Changing a nanobody against ICEBs1 excisionase

The target, ICEBs1 excisionase: MRTAKETFYFVEDVMKMLGLSRSKAYSIIKQFNSEMEEQGYFTVPGRVNRRYFDSRMNFEPEPKPGRKRARTA

The starting nanobody, numbered sequentially along its chain: QVQLQESGGGLVQAGGSLRLSCAASGTIFIYLGAGWYRQAPGKQREWVAGITSRDYIRYADFVKGRFTISRDNAKNTVFLQMNSLKPEDTAVYYCNRRILGPDGVYDPWGKGTQVTVSS

Here is the predicted structure of the unmutated complex.
Amino acid sequence: MRTAKETFYFVEDVMKMLGLSRSKAYSIIKQFNSEMEEQGYFTVPGRVNRRYFDSRMNFEPEPKPGRKRARTA
Amino acid sequence: QVQLQESGGGLVQAGGSLRLSCAASGTIFIYLGAGWYRQAPGKQREWVAGITSRDYIRYADFVKGRFTISRDNAKNTVFLQMNSLKPEDTAVYYCNRRILGPDGVYDPWGKGTQVTVSS
Repeated sequence: MRTAKETFYFVEDVMKMLGLSRSKAYSIIKQFNSEMEEQGYFTVPGRVNRRYFDSRMNFEPEPKPGRKRARTA
Repeated sequence: QVQLQESGGGLVQAGGSLRLSCAASGTIFIYLGAGWYRQAPGKQREWVAGITSRDYIRYADFVKGRFTISRDNAKNTVFLQMNSLKPEDTAVYYCNRRILGPDGVYDPWGKGTQVTVSS
């Protein structure tokens, strides 16, 4: 089973990779998670799926987000 | 709003070199990173290389060792140095930059620059 550190970047990772304040790094995480939720993917507040982040930051050819959100019906 | 302009393409012989540039025009707050992509006729666009504002760098497996991505903070410009070019590198090359503005992250695309490598 993958750990949270292997699946997500935390705010400190985003701050380091992009040279941003904590406040700005959280706002990017929130934006990317909102984008993922609009596509029906599962997100966790305060962290961002690594594959999604990498694709949005030009490190992968296409996004491969984590698990899709469970259906409510 | 933000427009990207790629330049530096052209026609070269196999084994030659080209240096591509990606500059932004319009209103920019800050940029977070950039990537180079390419698209040959009849193929899907493929990722080539990426760099962040803190010089975290990655390359696609097919180009590692021949191409180098870099940036110039003073000029807010991203480069792709292409060496040992092969005919299969023939494509339109695009940059894409992640720019942080008041409404979040923006992903502008430019028109690309043609690279043609003759045998």

Every structure and effect on binding here comes from computational prediction, and none has been measured.

1. What does A34L/G35P/T52Y/R58K do to the starting nanobody? It is predicted to bind more weakly, with no reliable placement on the target. In the parent sequence, A34 and G35 of CDR1 graze target N58. In CDR2, T52 hydrogen-bonds to the backbone of target M17, while R58 engages target Y9, D54 and F59. Crowding or lost polar contacts could be responsible, but the four changes cannot be separated.

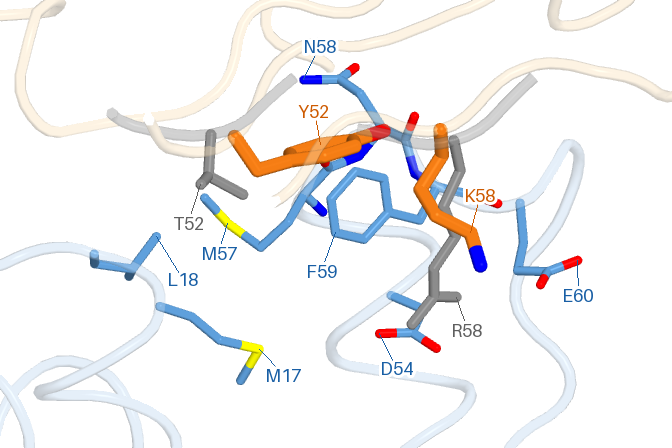
T52Y and R58K are overlaid on the parent pose near target M17, L18, D54 and F59, with old side chains gray, new ones orange and target residues blue. The close-ups each come from a single predicted structure, whose polar contacts are dashed; the description keeps to bonds found in a majority of the models.

2. How does G50T fare alone? Predicted binding is weaker, and the pose becomes uncertain. G50 in CDR2 only brushes target N58, so there may be too little room for a branched side chain.

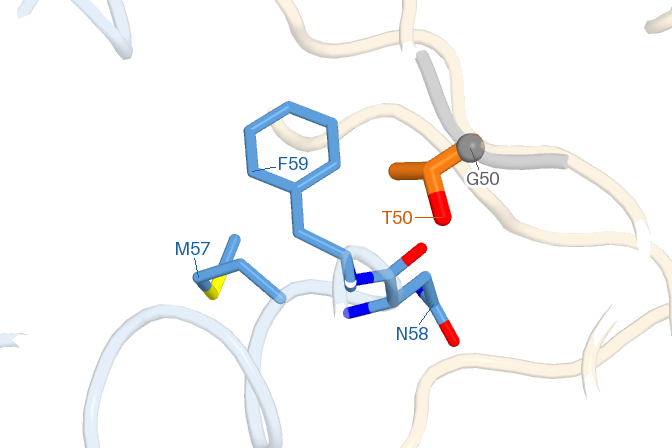
G50T is overlaid on the parent pose beside target M57, N58 and F59.

3. What follows from L100E in CDR3? The variant is predicted to bind more weakly and has no dependable pose. L100 rests against target K24 and I28. Glutamate might pair with the lysine, but this spot probably favors a nonpolar surface against the isoleucine.

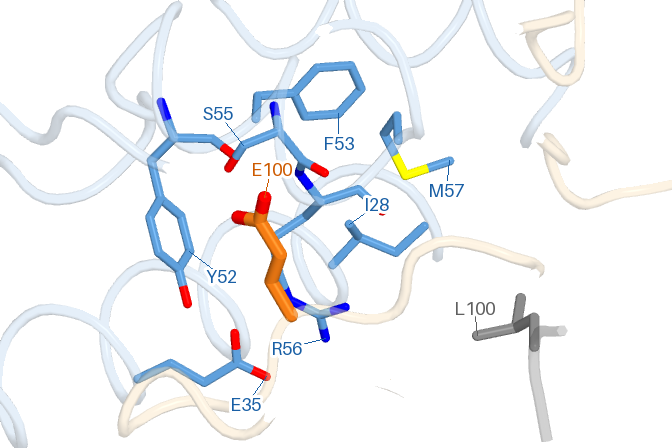
L100E is overlaid on the parent pose near target I28, R56 and M57.

4. What is the effect of D107G, also in CDR3? The nanobody is predicted to bind more tightly, and this becomes the parent sequence. D107 forms a salt bridge with target R56, whereas glycine makes no lasting contact. However, binder N96 gains a hydrogen bond to target N58, and the backbone of binder V105 gains one to target R56. Glycine may let the loop settle in a way that outweighs the lost charge pair.

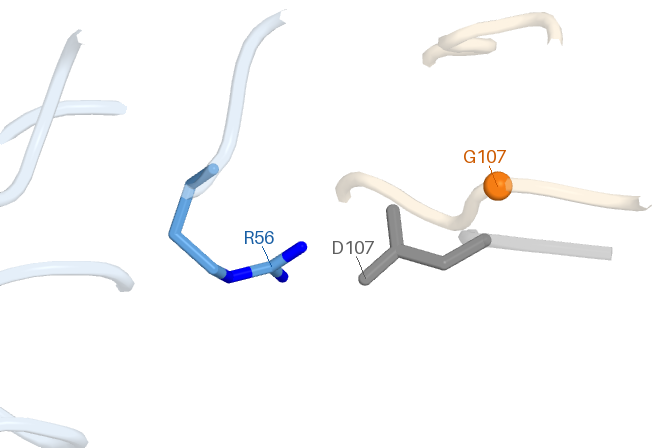
D107G is shown with target R56.

5. How does L32M/G50R/I57F/V105I compare? It is predicted to bind much more weakly, and cannot be placed with confidence. In the parent, L32 of CDR1 lies against target L18 and L20, V105 against target I28, Q31 and F32, and G50 and I57 skim target F59. Arginine at position 50 is a plausible culprit given step 2, though it is not isolated.

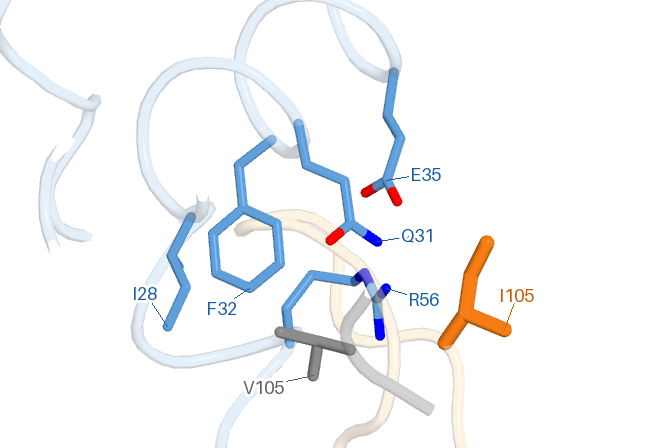
V105I is overlaid on the parent pose among target I28, Q31, F32 and R56.

6. What about G33L/G50L/Y56G/R58K? Predicted binding is far weaker, again without a trustworthy pose. Leucines replace two glycines near target N58, and the binder loses the Y56 ring that covers target K16, M17 and F59. Lysine keeps the charge of binder R58 but may not reach both target Y9 and D54. Any of these could contribute.

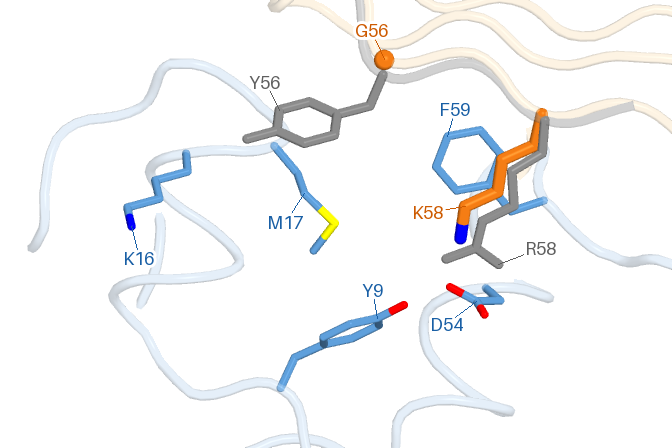
R58K and Y56G are overlaid on the parent pose near target Y9, K16, M17, D54 and F59.

7. What happens with R98K in CDR3? This variant is predicted to bind much more tightly and becomes the parent. Both residues hydrogen-bond to the backbone of target R56, sit near its positive charge and touch target M57. Lysine, though, leans on target N58 instead of R56. Its smaller tip may fit better, but the contacts hardly explain so large a gain.

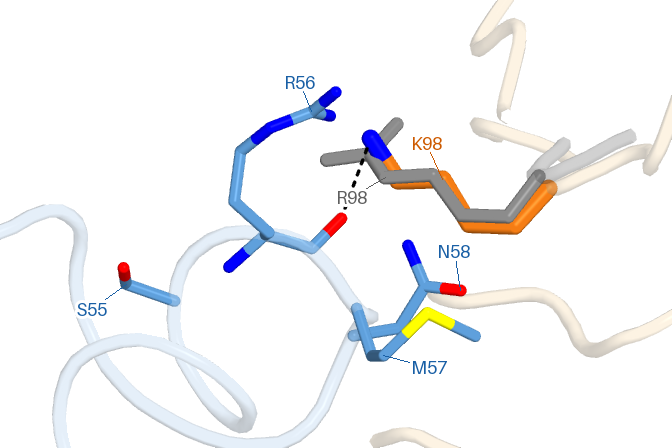
R98K is shown with target R56, M57 and N58.

8. Where does F29D/G33S/S53T/I99Y lead? It is predicted to bind more tightly, and all four changes carry forward. S33 in CDR1 adds a hydrogen bond to target N58, and T53 in CDR2 keeps serine's bond to the backbone of target L18. Binder positions 29 and 99 make no persistent contact before or after. Elsewhere, binder V105 reaches target M57, and K98 no longer sits close to the like charge of target R56. S33 is an appealing explanation, but credit belongs to the set.

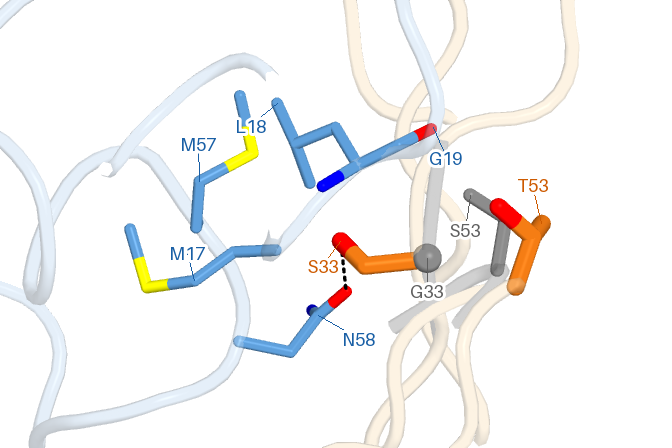
S53T and G33S are shown near target M17, L18 and N58.

9. What does R58H do? Binding is predicted to be much weaker, with the pose left in doubt. Binder R58 hydrogen-bonds to target Y9, forms a salt bridge with D54 and lies against F59. Histidine is shorter and mostly neutral, so it probably cannot fill these roles together.

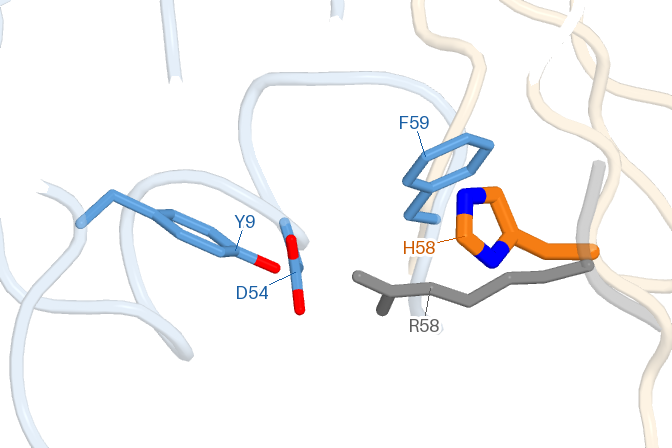
R58H is overlaid on the parent pose with target Y9, D54 and F59.

10. How does G50V turn out? The nanobody is predicted to bind much more weakly. Valine presses against target N58 and F59, and binder S33 gains a bond to the backbone of target M57. Yet binder A34 loses its backbone hydrogen bond to N58, L32 leaves target I28, T52 stops packing against target M17, and K98 nears target R56 again. The added bulk seems to displace its neighbors.

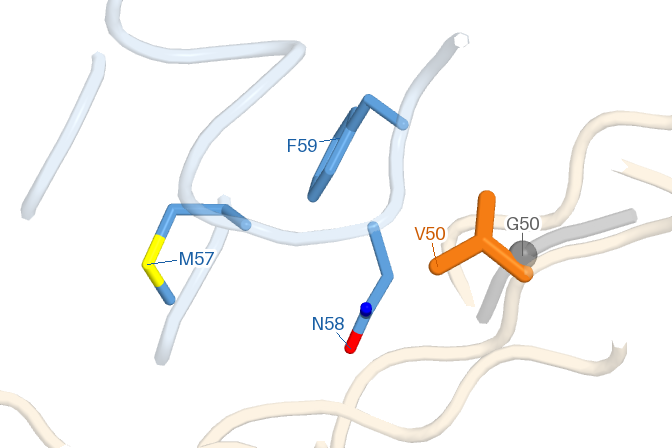
G50V is shown beside target M57, N58 and F59.

11. What comes of L32F/S33G/I51L/I57M? Much weaker binding is predicted. Binder F32 keeps leucine's contacts with target L18, I28 and M57 but misses L20, and G33 gives up the hydrogen bond to target N58. Positions 51 and 57 of CDR2 remain marginal. Despite some new packing nearby, binder A34 loses its bond to N58 and L100 leaves target I28. The damage cannot be assigned to one change.

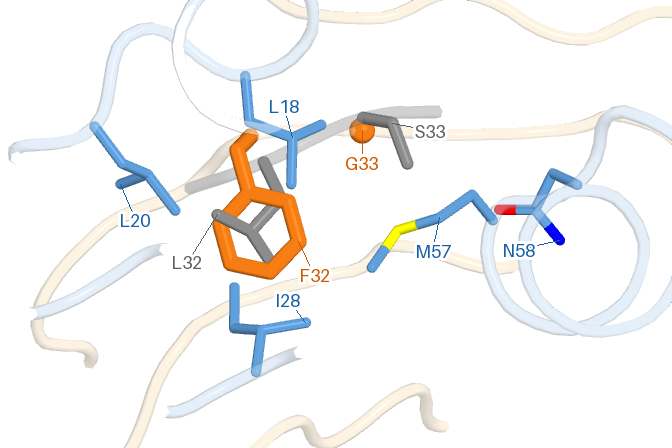
L32F and S33G are shown with target L18, L20, I28, M57 and N58.

12. And S33Y by itself? It is predicted to bind far more weakly. Tyrosine spreads over target M57, N58 and F59 and bonds to the N58 backbone. Meanwhile binder A34 loses its own bond to N58, Y56 leaves target F59, V105 leaves target M57, and K98 approaches target R56. As in step 10, a larger side chain appears to gain contacts at the expense of the surrounding fit.

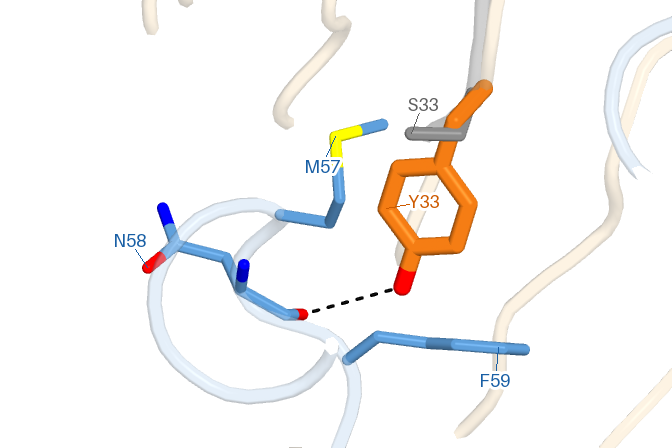
S33Y is shown against target M57, N58 and F59.

13. How does R54G/K98R/Y99F/G107S perform? Predicted binding weakens greatly. Binder G54 trades arginine's packing on target M17, L18 and G19 for a backbone bond to M17. R98 bonds to the backbone of target R56 and M57 but lacks the salt bridge to target E62 that K98 makes in the parent. Binder positions 99 and 107 stay out of steady contact, and L32, T52 and L100 each lose some packing. Undoing step 7 probably matters, though the other changes may too.

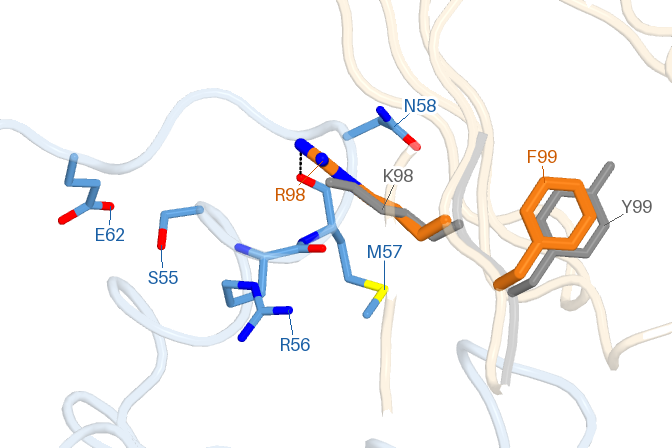
K98R and Y99F are shown with target R56, M57, N58 and E62.

14. What results from L32V/S33N/R58Y/V105Y? The variant is predicted to bind much more weakly, and no convincing pose emerges. It shortens binder L32, which spans target L18, L20, I28 and M57, and enlarges S33 and V105, both already in contact. It also removes the positive charge facing target D54. That loss echoes step 9, but need not be the only cause.

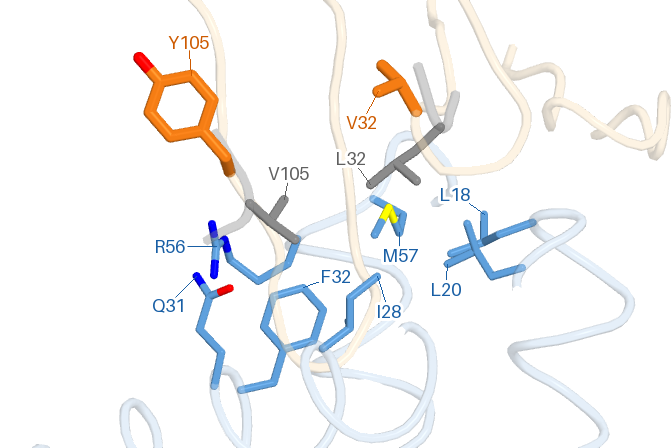
V105Y and L32V are overlaid on the parent pose near target L18, L20, I28, F32 and M57.

15. What does L32R bring? Far weaker binding is predicted. Arginine still touches target L18 and L20 and adds a hydrogen bond to the L18 backbone, but it abandons target I28 and M57. Binder I30 also leaves target K24. A long, charged side chain apparently covers this hydrophobic patch poorly.

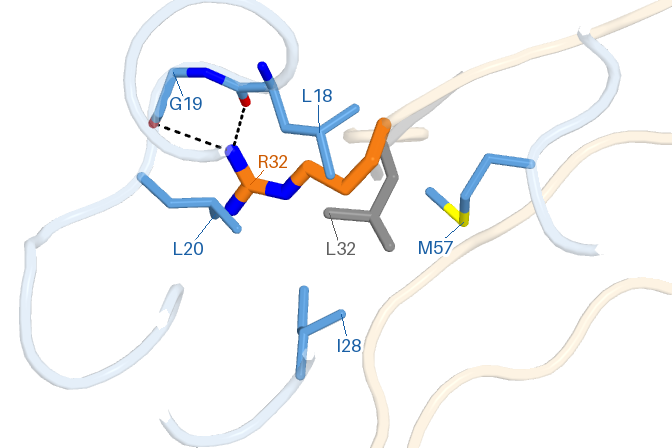
L32R is shown with target L18, L20, I28 and M57.

16. What is the outcome of L100P? The nanobody is predicted to bind more weakly. Proline loses leucine's hold on target K24 and I28, while binder I30, Y56 and V105 lose packing on target K24, F59 and I28, respectively. Its short reach and rigid backbone may both play a part.

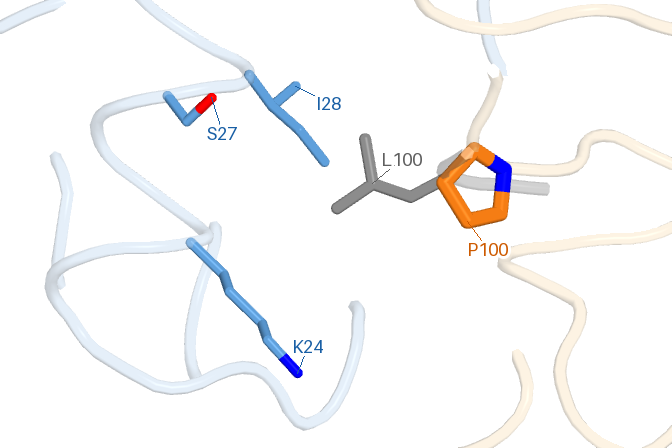
L100P is shown near target K24, S27 and I28.

17. How does G50L fare on its own? It is predicted to bind much more weakly. Leucine contacts target F59, but binder A34 loses its bond to target N58, V105 leaves target M57, and K98 moves near target R56. Together with threonine and valine, this suggests that the position has little room for a side chain.

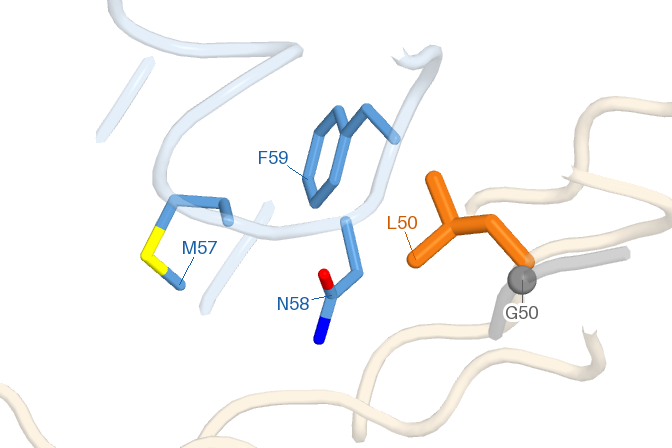
G50L is shown beside target M57, N58 and F59.

The best design comes from step 8 and carries F29D/G33S/S53T/R98K/I99Y/D107G. It has a confidently modelled interface and is predicted to bind much more tightly than the starting nanobody.

Its sequence: QVQLQESGGGLVQAGGSLRLSCAASGTIDIYLSAGWYRQAPGKQREWVAGITTRDYIRYADFVKGRFTISRDNAKNTVFLQMNSLKPEDTAVYYCNRKYLGPDGVYGPWGKGTQVTVSS

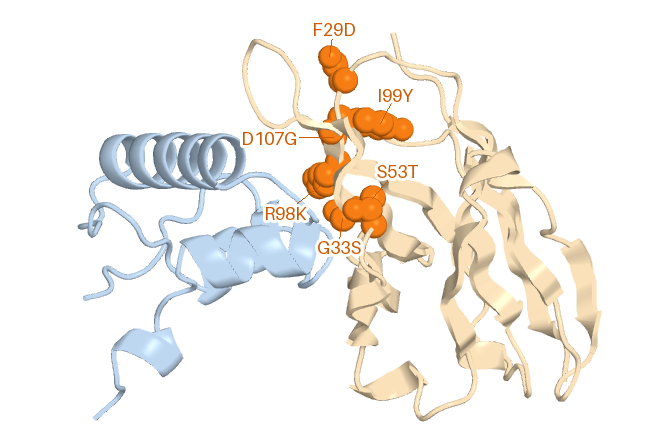
The final complex is shown with the target pale blue, the binder pale orange and the side chains that differ from the start as orange spheres.

The predictions favor a binder that surrounds target N58 with hydrogen bonds, here from S33, the A34 backbone, N96 and framework residues Y37 and W47. They favor compact residues nearby, glycine at 50 and serine at 33. The target's hydrophobic surface around L18, L20, I28 and M57 suits the binder's aliphatic L32, L100 and V105, while binder T52, T53, R54 and Y56 cover the stretch from target K16 to G19.

Among charged residues, the predictions favor arginine at binder position 58, facing target Y9 and D54, and lysine at 98, within reach of target E62. At binder position 107, glycine is preferred to aspartate despite the lost salt bridge. They argue against bulk at 33 or 50, arginine at 32, glutamate or proline at 100, and any new contact that costs the existing fit around target N58.